Side-chain replacements in a minibinder against a Bradyrhizobium 4Fe-4S protein

The target is a 4Fe-4S dicluster domain-containing protein from Bradyrhizobium.

Target sequence: MNESCPEQVATVSSASACVERHGVVCRRCVEACEHSAIRILAREKLGAVIDAAACTGCGDCIPVCPVEAIALAPRDRIALVSELANLVVHNG

Starting binder sequence: QQQQQIIKQIQIIQQQKYQQAYFAKQFLKQINKQGGNKGGKEKIIKKFNKSQRKLDKKLNKKEKQYKKQAAKQGLKKKVKAVKKKVKKQFQQQ

This is the structural model for those sequences.
Amino acid sequence: MNESCPEQVATVSSASACVERHGVVCRRCVEACEHSAIRILAREKLGAVIDAAACTGCGDCIPVCPVEAIALAPRDRIALVSELANLVVHNG
Amino acid sequence: QQQQQIIKQIQIIQQQKYQQAYFAKQFLKQINKQGGNKGGKEKIIKKFNKSQRKLDKKLNKKEKQYKKQAAKQGLKKKVKAVKKKVKKQFQQQ
Repeated sequence: MNESCPEQVATVSSASACVERHGVVCRRCVEACEHSAIRILAREKLGAVIDAAACTGCGDCIPVCPVEAIALAPRDRIALVSELANLVVHNG
Repeated sequence: QQQQQIIKQIQIIQQQKYQQAYFAKQFLKQINKQGGNKGGKEKIIKKFNKSQRKLDKKLNKKEKQYKKQAAKQGLKKKVKAVKKKVKKQFQQQ
């Protein structure tokens, strides 16, 4: 039983799909997370943002998202994918 | 009897929370379909958001009330089970 270090974390795989990013109140993922790992950054127009350190990988936020913008991903892979996405955007 | 009613009310509240998320999705779709002036859209969005926040507060308050009653009756595990059941039901839609 290895419960002290989650292997997977929730990530916003389709941030542009998040209803909150478009100015419509939803909050279902925030309300579903019992670890308070999710915030809405509406002022920054980022929508739902997940704190990987607080996330346990339970996946409770995934089915409540009406636009399926949230998925589980391996913790190690999230950092790498973010770095690659930033490089592509900045180099293009 | 009384225990079953408490669990049923919690189930209904969870179902309503999922429906609230569905309404937000449909509302965004409707707003995006409409062309027209931004001022009109923003006023309608503001009104919808106010209604959503009000409903969210009402549902959270009722859920807290029934969860307290469930705790007094020793039903914490049953509450967790019914929340899981509702979550699974909406995953299958």

Every structure and binding outcome here is computed, and none is measured.

Given N49->V + K87->I in the binder, the model expects diminished binding, and it finds no reliable arrangement for the complex. Originally, N49 on helix 2 hydrogen-bonds to the backbone of target G23 and V25, while K87 on helix 3 forms a salt bridge with target D60. Hydrocarbon side chains can do neither job, so either loss could be responsible. The starting binder remains the parent sequence, the one on which replacements are made.

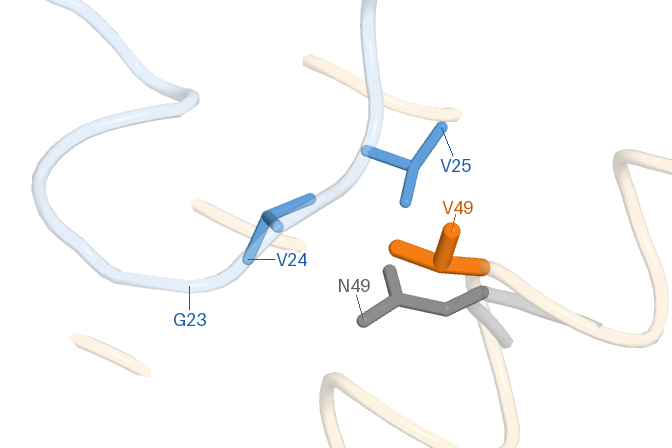
N49->V laid onto the parent's pose near target G23, V24 and V25, with the old side chain gray, the new one orange and target residues blue. The close-ups each come from a single predicted structure, whose polar contacts are dashed; only those that persist from model to model count as bonds in the text.

With N32->Q + D56->I in place, predicted binding rises sharply. Binder D56 pairs with target R28 but also lies near the like-charged E31, whereas I56 rests against target R27. Q32 on helix 1 only grazes target H22, and binder Q20 and Q52 gain hydrogen bonds to the backbone of target C26 and V25, respectively. Shedding a conflicted charge may outweigh losing the salt bridge, although neither replacement is tested alone. This design becomes the parent sequence.

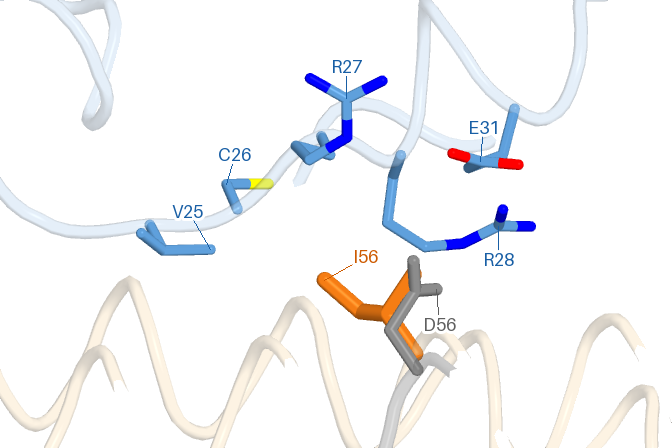
D56->I beside target R27, R28 and E31.

For this binder, Y18->Q + Q20->N is predicted to hinder binding severely, leaving no dependable model of the complex. On helix 1, Y18 leans on target V64 and Q20 bonds to the backbone of target C26. Glutamine lacks the ring's nonpolar face, and asparagine, one carbon shorter than glutamine, may not reach that backbone.

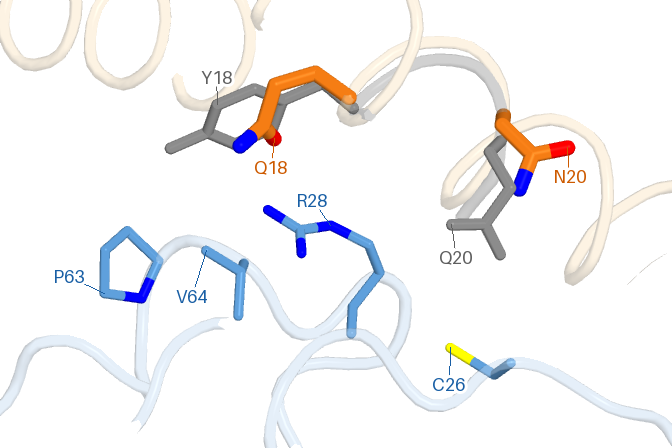
Y18->Q + Q20->N laid onto the parent's pose near target C26, R28, P63 and V64.

Once R53->T + K83->F is in the sequence, expected affinity is much lower, and the binder cannot be placed with confidence. R53 on helix 2 lies against target V25, while K83 on helix 3 merely brushes target M1. Threonine is shorter and less suited to a helix, but these modest contacts do not explain so large a loss.

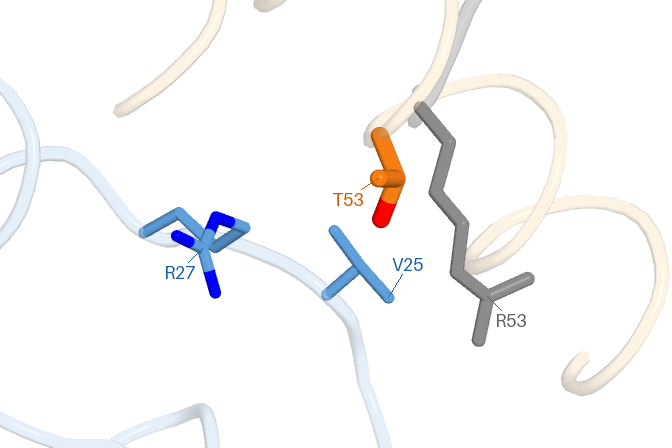
R53->T laid onto the parent's pose near target V25 and R27.

The status of A21->H + A24->E is a predicted affinity far below that of the parent sequence, with no trustworthy structure. Both alanines sit on helix 1, A21 against target R28 and P66, and A24 against target C26. A methyl group allows close approach, so a ring or a carboxylate here may crowd the surface.

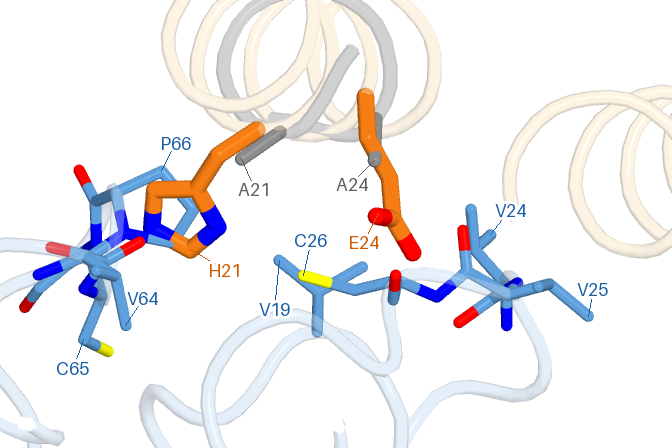
A21->H + A24->E laid onto the parent's pose near target V19, V24, C26 and P66.

For the Q32->K + N49->H variant, computed affinity falls steeply. The binder settles in a different orientation, where neither new residue keeps a lasting contact. Since Q32 only skims target H22, the loss of N49's hydrogen bonds to the target's G23 and V25 backbone seems the likelier cause.

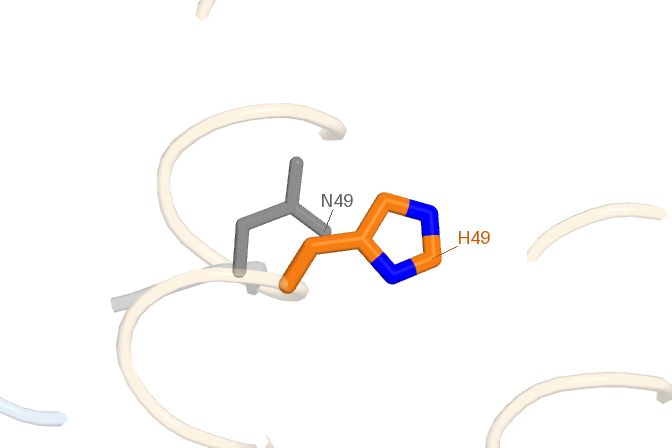
N49->H, with the old binder laid onto the new pose.

Given A21->Q + N49->K, the model expects greatly diminished binding and offers no credible complex. Glutamine adds bulk where A21 meets target R28 and P66. Lysine can donate hydrogen bonds, but its long, charged chain is probably a poor substitute for N49's compact amide.

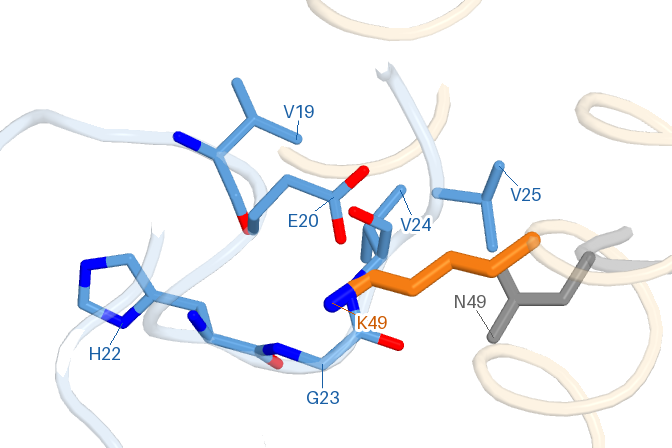
N49->K laid onto the parent's pose near target H22, G23, V24 and V25.

With K17->D + K80->N in place, predicted binding drops a long way. K17 on helix 1 touches target R28 despite their shared positive charge, and D17 still touches it but forms no salt bridge. Binder position 80 has no stable contact before or after. The contacts leave the loss unexplained, though both new residues are weaker helix formers than lysine.

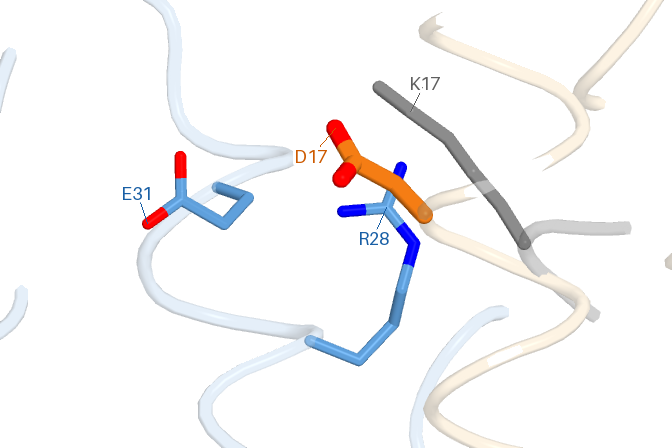
K17->D beside target R28 and E31.

For this binder, Q20->E + I56->K is expected to hinder binding badly, and its position on the target becomes uncertain. Glutamate keeps the shape of Q20 but cannot donate a hydrogen bond, which may matter at the backbone of target C26. Lysine brings positive charge to where I56 meets target R27, inviting repulsion.

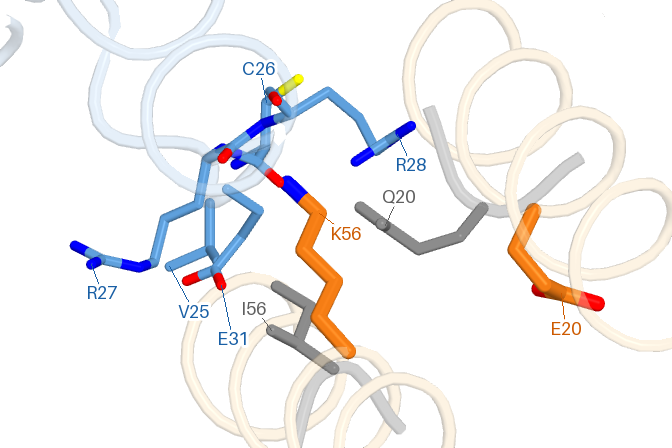
Q20->E + I56->K laid onto the parent's pose near target C26, R27, R28 and E31.

Once Q20->A + F48->E is in the sequence, modelled affinity is far lower, and no convincing complex emerges. Alanine cannot supply Q20's hydrogen bond to target C26. On helix 2, the F48 ring covers target V24, a nonpolar partner that offers a carboxylate nothing in return for shedding its water.

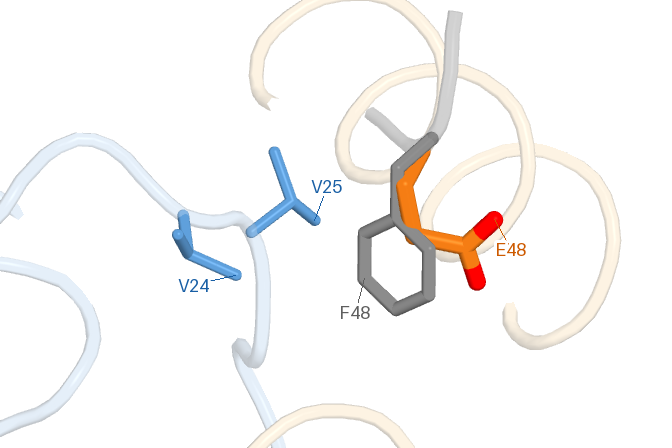
F48->E laid onto the parent's pose near target V24 and V25.

The status of Q32->L + N49->V is a heavy predicted loss of affinity, without a reliable binding mode. Q32 has little hold on target H22 to give up. Valine again removes N49's amide, so this design and the first both point to the bonds with target G23 and V25.

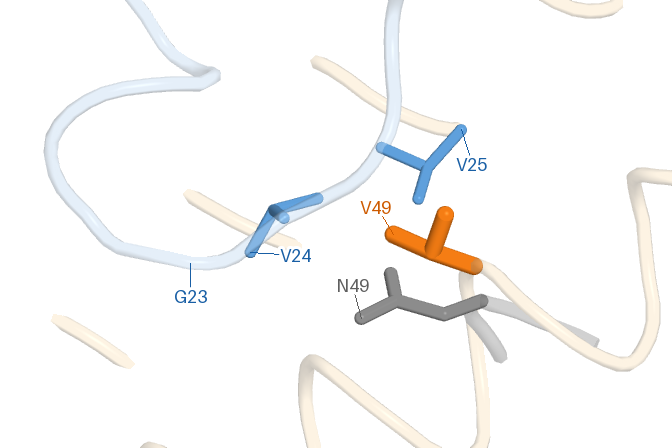
N49->V laid onto the parent's pose near target G23, V24 and V25.

For the Y18->V + A24->V variant, predicted affinity stays about level. V18 loses the tyrosine's contact with target V64, but the binder's V24 reaches target V19 and P66 as well as C26. The binder shifts, pairing its K17 with target E31 while its A21 and K25 leave target P66. Gains and losses may cancel, and the parent sequence is kept.

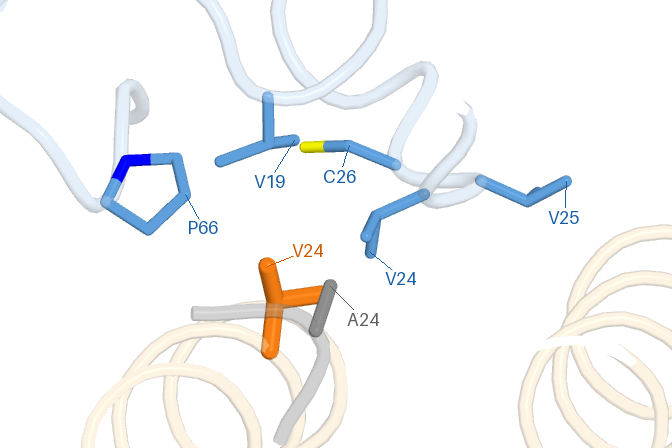
A24->V beside target V19, C26 and P66.

Given Q20->Y + I56->K, the model expects much weaker binding and cannot settle on a placement. A rigid ring is unlikely to reproduce Q20's bond to target C26, and lysine again replaces the isoleucine beside positively charged target R27. The two effects cannot be separated.

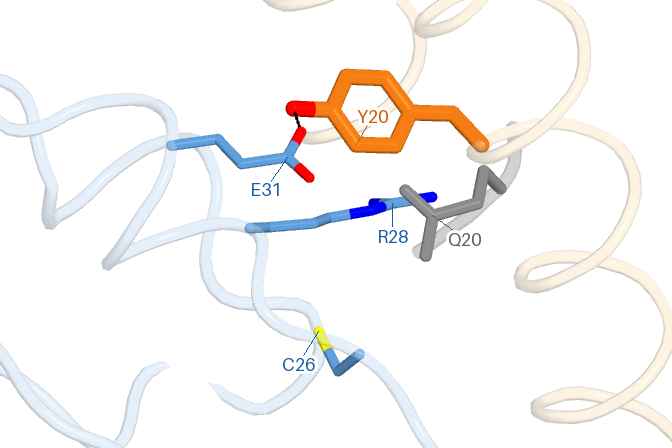
Q20->Y beside target C26, R28 and E31.

With K17->L + N49->L in place, computed binding falls markedly, and the predicted complex is unreliable. Leucine removes K17's like charge near target R28, which in principle should help. At binder position 49, however, it approximates asparagine's shape with no polar atoms for the target backbone, plausibly the greater cost.

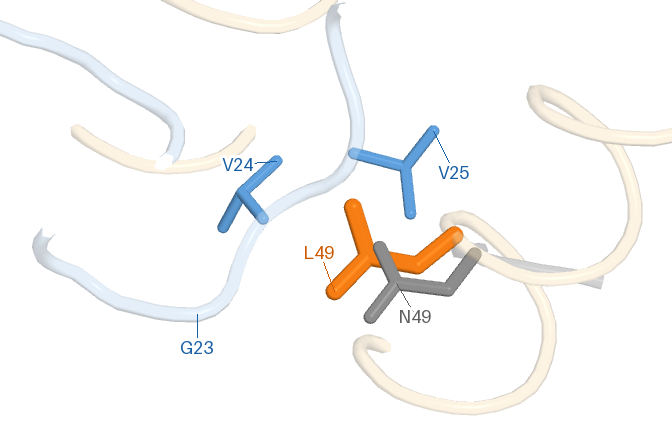
N49->L laid onto the parent's pose near target G23, V24 and V25.

For this binder, K17->Q + F48->Y is predicted to help binding. Q17 keeps the contact with target R28 without the charge clash, and Y48 keeps a ring against target V24. Binder N60 gains packing with target E31, while A24 loses contact with target C26, R53 leaves target V25, and Q52 loses its bond to that valine's backbone. Relief of repulsion is a plausible reason for the gain, but the tyrosine may contribute. This design becomes the parent sequence.

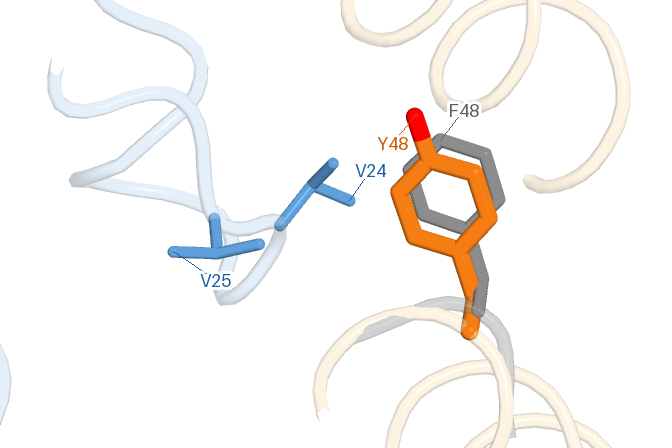
F48->Y beside target V24 and V25.

Once Q11->K + Y18->Q is in the sequence, expected affinity is much lower. Binder position 11 stays clear of the target, while Q18 gives up the tyrosine's contacts with target P63 and V64. The binder slides, gaining a hydrogen bond from Q17 to target R28 but losing the one from Q20 to target C26. The missing ring is the likelier cause.

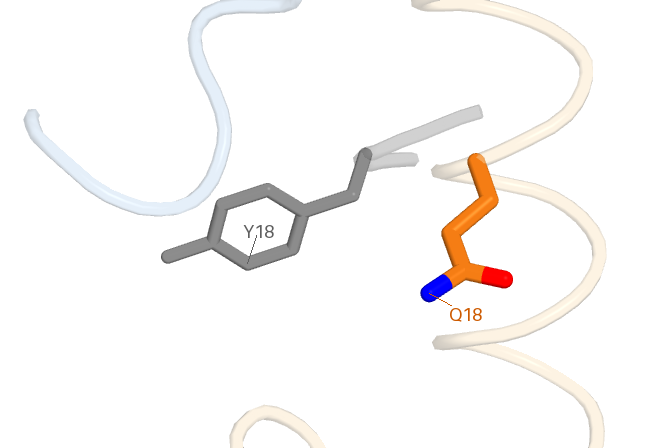
Y18->Q, with the old binder laid onto the new pose.

The status of Y18->Q + K87->A is a modelled affinity far beneath that of the parent sequence. Y18 and K87 both touch target P63, and neither new residue holds a contact. The binder again shifts and Q20 again loses its bond to target C26, suggesting that the tyrosine helps set the orientation.

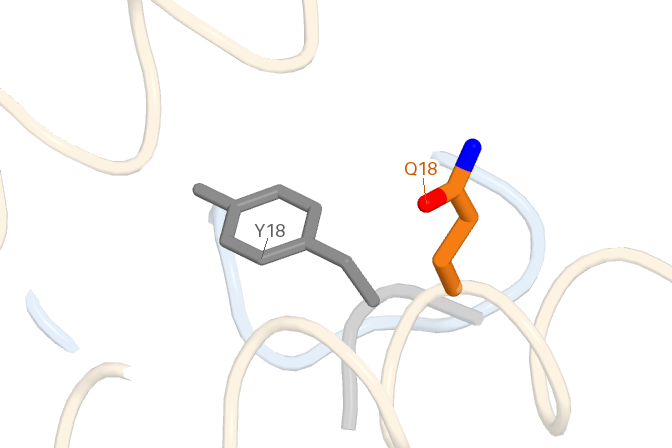
Y18->Q, with the old binder laid onto the new pose.

The best design overall carries K17->Q + N32->Q + F48->Y + D56->I. Its interface is modelled with confidence, and it is predicted to bind far better than the starting binder.

Final binder sequence: QQQQQIIKQIQIIQQQQYQQAYFAKQFLKQIQKQGGNKGGKEKIIKKYNKSQRKLIKKLNKKEKQYKKQAAKQGLKKKVKAVKKKVKKQFQQQ

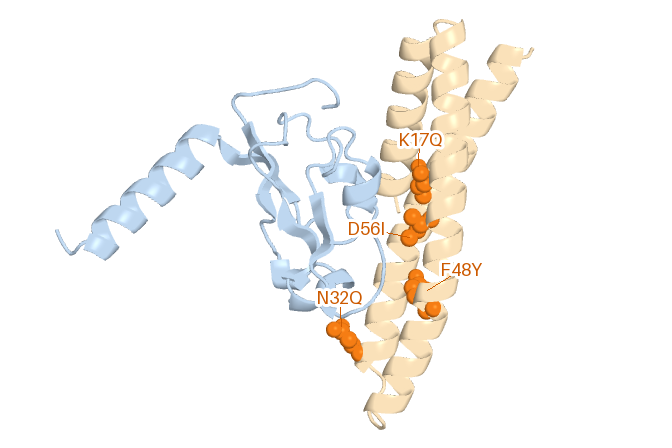
The final complex, with the target pale blue, the binder pale orange and the side chains that differ from the start as orange spheres.

Because every replacement comes with a partner, preferences at single positions remain inferences. The predictions favor neutral amides for the target's exposed loop backbone: binder N49 for target G23 and V25, and binder Q20 for target C26. Every design that alters either fares worse. They also favor nonpolar surface around these bonds, with an aromatic residue at binder position 48 joining F27 and L28 against target V24, and Y18 covering target P63 and V64. Valine at 18 is tolerated alongside valine at 24, but designs with glutamine at 18 do poorly.

Binder position 21 appears best kept small, and position 24 small and nonpolar. Near target R27, R28 and E31, the predictions favor uncharged residues, namely glutamine at 17 and isoleucine at 56, although I56 is not among the final contacts. Binder K25 against target P66 and V67, Q52 against target V25, N60 bonded to target E31 and K87 against target P63 complete the modelled interface. The changes to avoid are loss of the backbone-binding amides, bulk at 21, and charge at 24, 48 or 56.